User: The target is the P2 subunit of Pseudomonas phenol 2-monooxygenase: MSLVFIVLQDNDNARYLVEGIVEDNPQAKVLHQPALIRIEAENRLEIRRDTMEEKFGRTWDVQEMLVDVITIGGNVDEDEERFVLEWKN

The starting nanobody, numbered sequentially, is: QVQLQESGGGLVQPGGSLRLSCAASGSTVNIKSAGWYRQAPGKQREPVAISLNENYPLYAEPVKGRFTISRDNAQNKVYLQMNSLKPEDTAVYYCWLFDGSTEEISWGQGTQVTVSS

Predicted structure:
């Protein structure tokens, strides 16, 4: 079992991120802590640009996570459509 | 409990370079992620760069290609190399760090960067 995760600042913008992440990763767990939101899943977490554009109601780019993201656990595999966290041996 | 101290700010001409340093001290420091924010007079604080882990930096669009975030986990330092500086980069620059052991965020006091001819 290899958990991947992302930790976000708990602000209004991050709530859109959480909604989009949960939609595309239905088995992910969302953990609320003081001022932080942790999202974790086994093996893989995928963040999709099209889902985020729907949630934000505008164009969205993975660089916009800069505003909210604190840290991640997993190796990043990214292209124009998605940002994926996985552990690779 | 982690305490951060920025240094390396100052006055520089347009097109010049500066390297900001952020030294972390305290109990056992374990840098999981770290980053830089800036705030210009009369403006909102904005993110500049973040090192999400050792291998994944993110940059704000205005600084891409000009700024490079790096870190030295052995010395508990985080750096921001700023090249091709512009007057609009003038701001107080703050470092922050997320400690992997305590899972807490620490903020520095800030260092002034002024880009003017």
């Amino acid at each position: 079992m290899s958990l991947v995760f992302i930790v976000l600042q708990d602000n209004d913008n991050a709530r859109y991120l959480v909604e989009g992440i949960v939609e595309d990763n239905p088995q992910a767990k969302v953990l609320h802590q003081p001022a932080l939101i942790r999202i974790e899943a086994e093996n893989r977490l995928e963040i999709r640009r099209d889902t985020m554009e729907e949630k934000f109601g505008r164009t969205w780019d993975v660089q916009e996570m800069l505003v909210d993201v604190i840290t991640i656990g997993g190796n990043v595999d990214e292209d124009e459509e998605r940002f994926v966290l996985e552990w690779k041996n | 409990q982690v305490q951060l101290q920025e240094s390396g700010g100052g006055l520089v001409q347009p097109g010049g370079s500066l390297r900001l340093s952020c030294a972390a001290s305290g109990s056992t420091v374990n840098i999981k992620s770290a980053g830089w924010y800036r705030q210009a007079p009369g403006k909102q604080r904005e993110p500049v760069a973040i090192s999400l882990n050792e291998n994944y930096p993110l940059y704000a669009e205005p600084v891409k290609g000009r700024f490079t975030i790096s870190r030295d986990n052995a010395q508990n330092k985080v750096y921001l190399q700023m090249n091709s500086l512009k007057p609009e980069d003038t701001a107080v620059y703050y470092c922050w760090l997320f400690d992997g052991s305590t899972e807490e965020i620490s903020w520095g006091q800030g260092t002034q960067v002024t880009v003017s001819s």

All structures and outcomes here come from computer predictions, not measurements.

What does S33D/L52K/L58W do to the binder? S33 hydrogen-bonds to target I70's backbone, L52 rests against target V69 and I72, and L58 against target Q63 and L66.

Expert: The candidate ranks far worse, with no reliable pose. Two new charges and a bulky ring probably suit this largely nonpolar surface poorly. The starting design remains the reference.

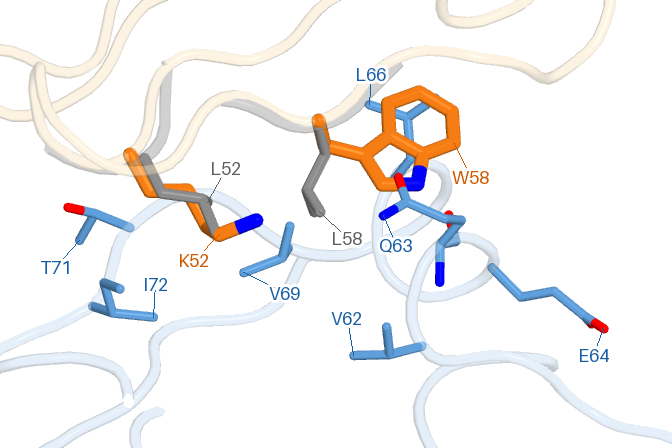
L52K and L58W overlaid on the reference pose near target Q63, L66, V69 and I72, with old side chains gray, new ones orange and target residues blue. These views use one predicted model apiece and draw its polar contacts as dashes; the text counts only contacts that most of the models share.

User: And S33K/L52V/L58Y/F98W? It changes the same positions plus CDR3's F98, which lies against target I70 and T71.

Expert: It is predicted to bind much worse and finds no convincing placement. Valine may be too short and the other replacements too large.

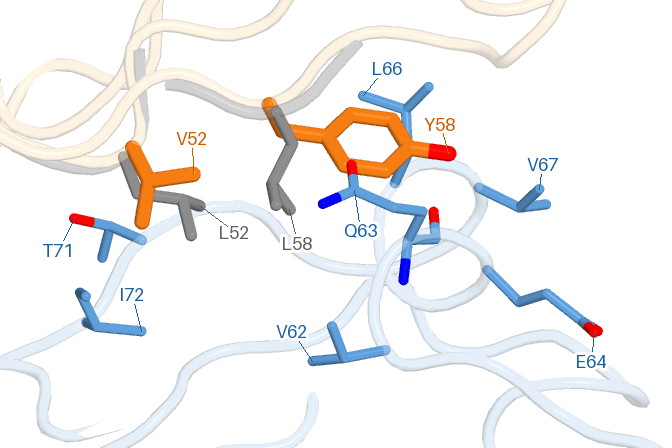
L58Y and L52V overlaid on the reference pose near target Q63, L66 and I72.

User: What about K32R/N53T/F98Y/D99N? K32 in CDR1 meets target T71 and hydrogen-bonds to I72's backbone, N53 grazes target I72 and G74, F98 covers target I70 and T71, and D99 has no lasting partner.

Expert: The modelled interface improves, making this the reference. R32 lies against target F5 and T71, T53 settles onto target I72, Y98 keeps the ring's contacts, and N99 stays free. Binder S33 gains a hydrogen bond to target T71. Threonine's methyl group may suit I72, but no substitution can be credited alone.

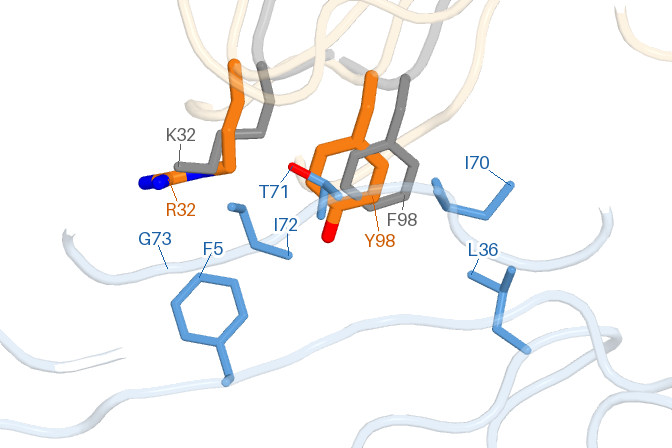
K32R and F98Y beside target F5, I70, T71 and I72.

User: How does R32N/T53N/Y56F/G100L fare? Besides those R32 and T53 contacts, it affects CDR2's Y56, which nestles against target V76, E78 and F83 and hydrogen-bonds to E78. G100 makes no steady contact.

Expert: It ranks worse. N32 hydrogen-bonds to target T71 and I72, N53 to target G74, and L100 brushes target F5. F56 keeps the packing and adds target V62, but lacks the hydroxyl for E78, a loss the new bonds may not repay.

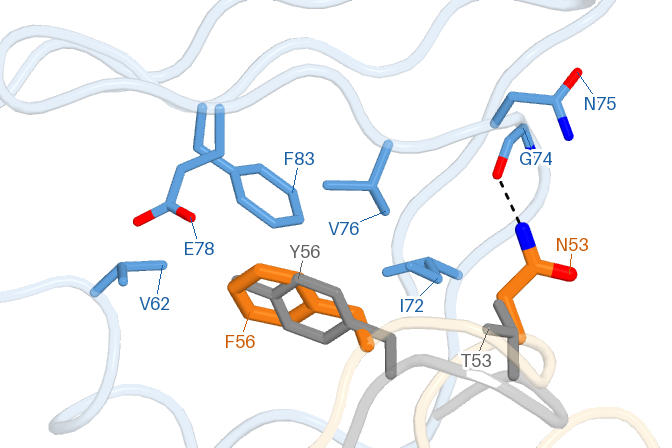
Y56F and T53N among target V62, G74, V76, E78 and F83.

User: Suppose R32L/T53L/Y56Q/L58F changes those first three sites differently, along with the leucine on target Q63 and L66.

Expert: This is a poorer predicted binder. The pose shifts: L53 and Q56 have no stable partners, L32 only skims target T71, and F58 keeps just target L66. Binder I50 and L52 also lose packing, suggesting that CDR2's hydrophobic contacts depend on one another.

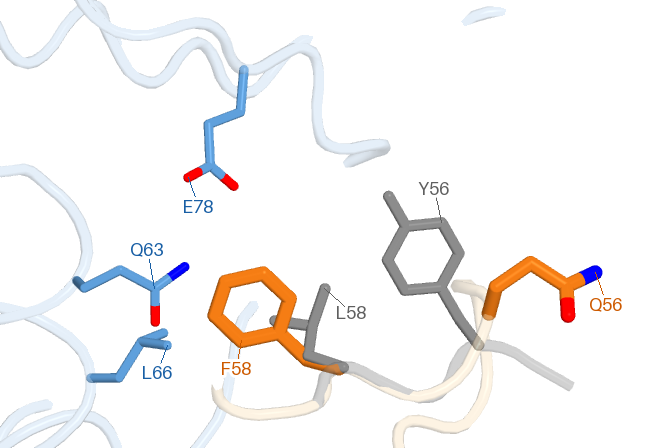
L58F and Y56Q near target Q63, L66 and E78, with the old binder overlaid on the new pose.

User: What of R32N/T53N/Y56F, replacing the partners of target F5, I72 and E78 while leaving G100?

Expert: The modelled interface deteriorates sharply, with no dependable pose. The version including G100L loses less, so that leucine seems to cushion the loss, though its faint contact hardly explains why.

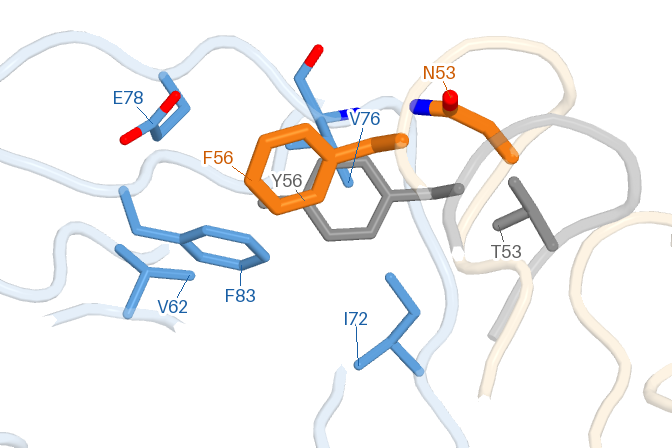
Y56F and T53N near target I72, V76, E78 and F83.

User: N30R/P57S alters CDR1 and CDR2 residues with no steady target contact. What happens?

Expert: It is predicted to bind better and becomes the reference. Neither new residue holds onto the target, so contacts do not explain the gain. Removing proline might let CDR2 relax.

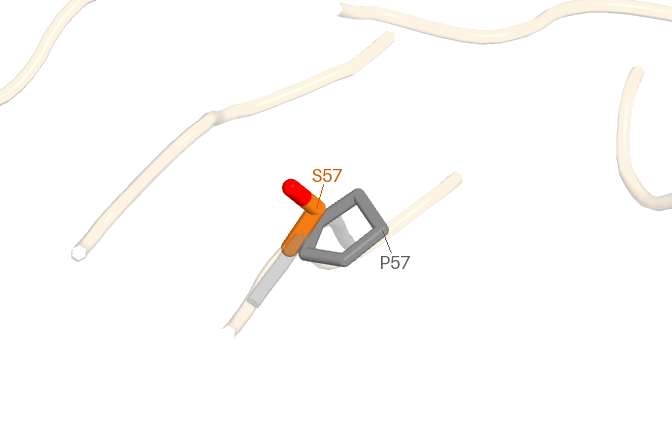
P57S, with no target residue close enough to draw.

User: How about I50F/Y56I/Y59H/W96V? I50 touches target L66, Y56 bonds to target E78, Y59's backbone bonds to target Q63, and W96 lies on target I70.

Expert: It ranks far worse, and its placement is uncertain. Shrinking two aromatic residues probably removes packing, while F50 may crowd its neighbours.

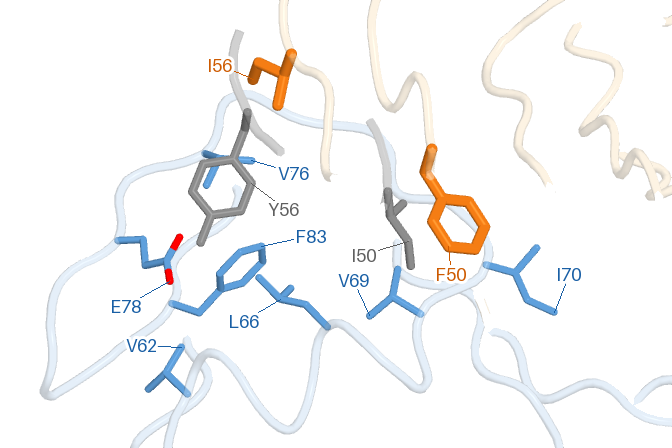
Y56I and I50F near target L66, V69, V76, E78 and F83.

User: And R32A/I50K/Y98F? R32 meets target F5 and T71, I50 target L66, and Y98 target I70 and T71.

Expert: This is a better predicted binder and the new reference. K50 still touches target L66 and adds hydrogen bonds to the backbones of L66 and V69. Lysine plausibly fits because its carbon chain packs while its amine reaches exposed carbonyls, though it is not changed alone. F98 keeps the ring's contacts, A32 just brushes target T71, and binder S33 loses its bond to T71.

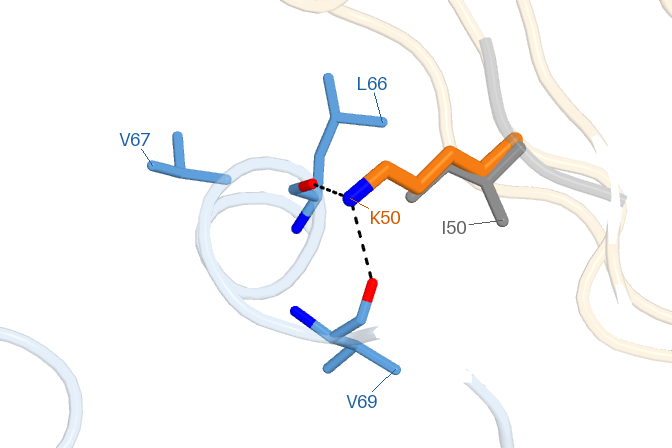
I50K beside target L66, V67 and V69.

User: What does K50S/Y56M/L58H/F98Y do? It replaces that lysine, the tyrosine at target E78, the ring on target I70, and L58, now touching target Q63, M65 and L66.

Expert: Predicted binding is much worse. In a shifted pose, S50 and M56 only graze the target, H58 meets target L66 and V67, and Y98 keeps its contacts. Serine is probably too short to bridge the target backbone, and methionine cannot reproduce tyrosine's hydroxyl bond.

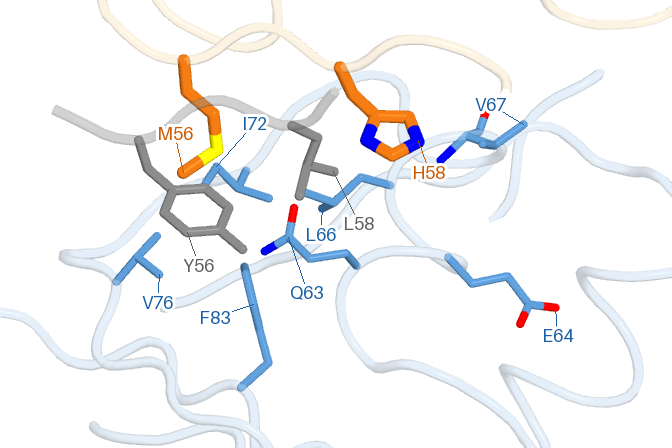
Y56M and L58H near target L66, V67, I72 and V76.

User: Consider S33T/T53E/S57T/Y59L. S33 bonds to target I70's backbone, T53 rests on target I72, S57 skims target Q63, and Y59's backbone bonds to Q63.

Expert: It ranks about the same, so the reference stays. T33 keeps the I70 bond and adds one to target T71, while L59 keeps its backbone bond, which needs no particular side chain. E53 only grazes the target and T57 is free. Binder E54 gains target N75 and W87, perhaps offsetting lost packing.

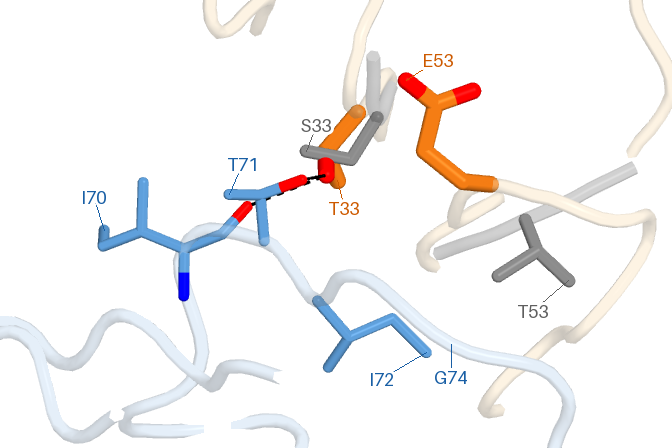
S33T and T53E beside target I70, T71, I72 and G74.

User: What about K50N/L52I/Y56W/F98Y? The old residues engage target L66 and V69, V69 and I72, the E78 patch, and I70 and T71, respectively.

Expert: The candidate is a much poorer predicted binder, and the pose moves. N50 bonds only to target V69, I52 touches loosely, and W56 packs without bonding to target E78. Y98 additionally reaches target V7 and L36, which apparently cannot compensate for the disturbed CDR2.

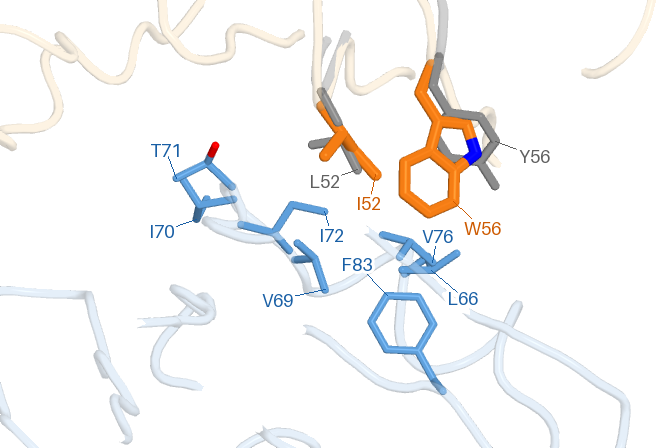
Y56W and L52I near target L66, V69, I72 and F83, with the old binder overlaid on the new pose.

User: How does Y56R/F98V fare, replacing the rings at target E78 and I70?

Expert: It ranks far worse, without a trustworthy pose. Arginine could in principle pair with E78, but losing both rings likely sacrifices too much packing.

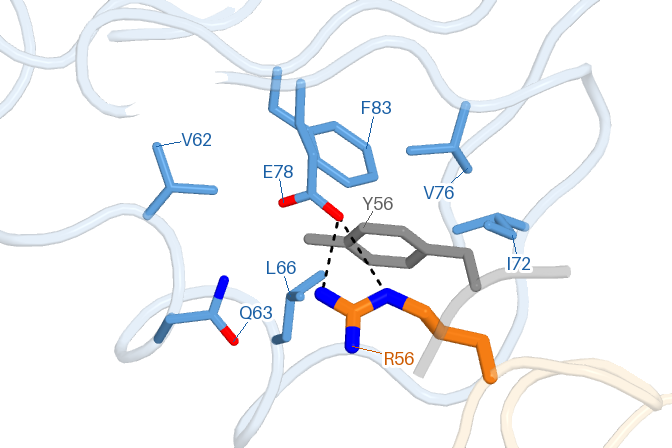
Y56R near target V76, E78 and F83.

User: And Y56L/S57P/L58P/W96F? Y56 holds target E78, S57 skims target Q63, L58 covers target Q63, M65 and L66, and W96 meets target I70.

Expert: The modelled interface deteriorates greatly. L56 touches target L66 and F83 but not E78, P57 is free, P58 meets target L66 and V67, and F96 scarcely reaches I70. Consecutive prolines may distort CDR2, and the smaller side chains cover less surface.

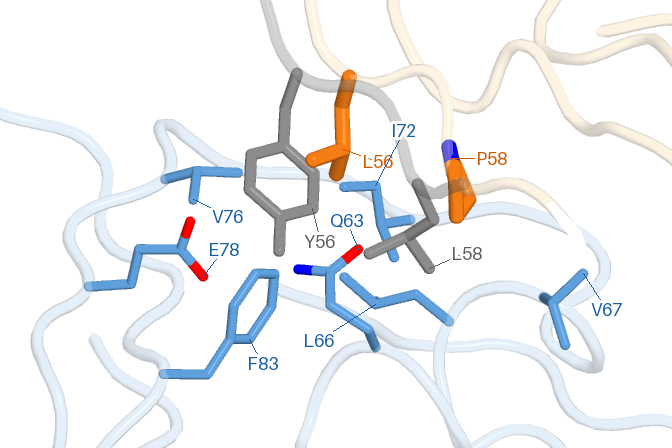
Y56L and L58P near target Q63, L66, V67, E78 and F83.

User: S33V/K50Y/Y56K/F98Y changes the hydrogen-bond partners of target I70, L66, V69 and E78, plus the ring on target T71. What follows?

Expert: It is predicted to bind far worse, with no credible placement. Y98 appears in an earlier reference, so suspicion falls on the others, which probably disrupt those hydrogen bonds.

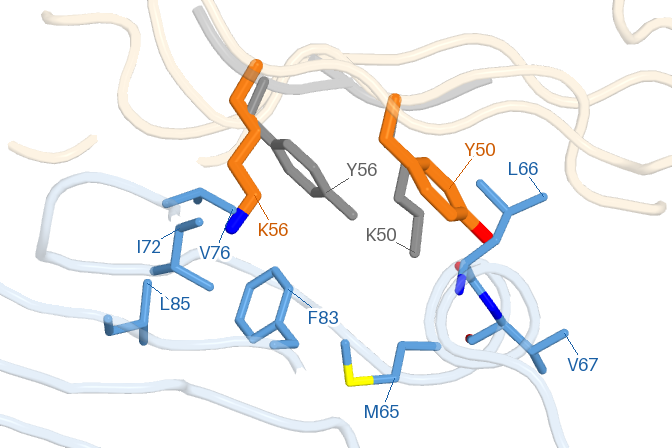
Y56K and K50Y overlaid on the reference pose near target L66, V67, V76 and F83.

User: What of S33E/K50F/L58H, at the residues contacting target I70, V69 and M65, respectively?

Expert: It ranks much worse, and no pose is dependable even with Y56 intact. Neither glutamate nor phenylalanine can normally donate a side-chain hydrogen bond to backbone carbonyls, which may explain the loss.

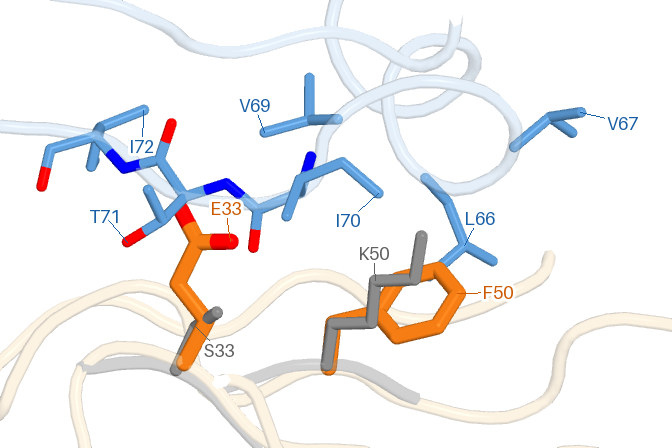
K50F and S33E overlaid on the reference pose near target L66, V69, I70 and T71.

User: How about S57D/L58D/Y59F/I105L? S57 skims target Q63, L58 covers target Q63, M65 and L66, Y59 bonds to Q63, and I105 brushes target I70.

Expert: This is a far poorer predicted binder. D58 retains only target L66, the other three have no steady contact, and binder P47 loses target L66 and V67. A carboxylate probably fits this hydrophobic helix face badly.

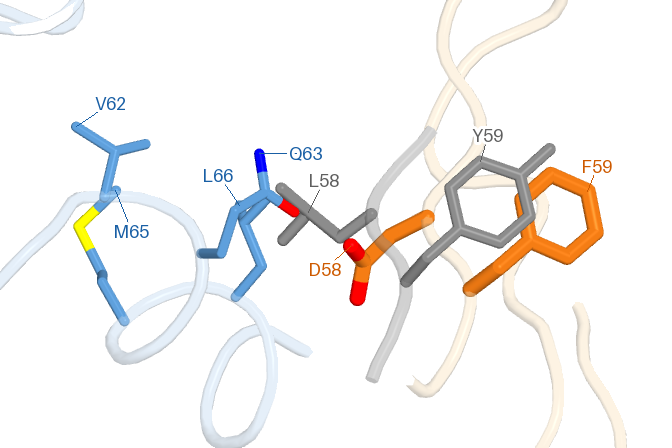
L58D and Y59F near target V62, Q63, M65 and L66.

User: Which design is best overall, and what does this target want?

Expert: The best carries N30R/K32A/I50K/N53T/P57S/D99N and ranks far better than the start, with a confidently modelled interface: QVQLQESGGGLVQPGGSLRLSCAASGSTVRIASAGWYRQAPGKQREPVAKSLTENYSLYAEPVKGRFTISRDNAQNKVYLQMNSLKPEDTAVYYCWLFNGSTEEISWGQGTQVTVSS

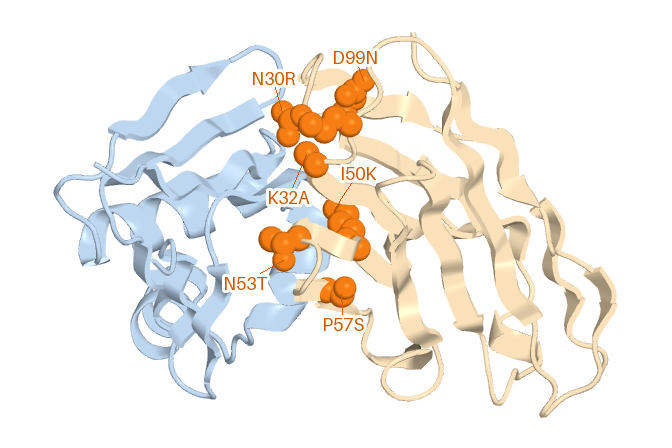
The final complex, with the target pale blue, the binder pale orange and side chains differing from the start as orange spheres.

The predictions favor a CDR2-led interface: tyrosine at 56 to pack on target V76 and F83 and bond to E78, leucine at 58 for the helix around target L66, leucine at 52 for target V69 and I72, and lysine at 50 for the target backbone. Framework P47 and K64 also contact that helix. Around target I70 and T71, they favor serine or threonine at binder 33, tryptophan at 96, and phenylalanine or tyrosine at 98. Binder positions 32, 53, 57 and 59 allow some variation.

They disfavor replacing Y56, L58 or L52, placing charges at 33, putting rings or short side chains at 50, and shrinking the CDR3 aromatics. Since these substitutions always come in groups, each individual preference remains an inference.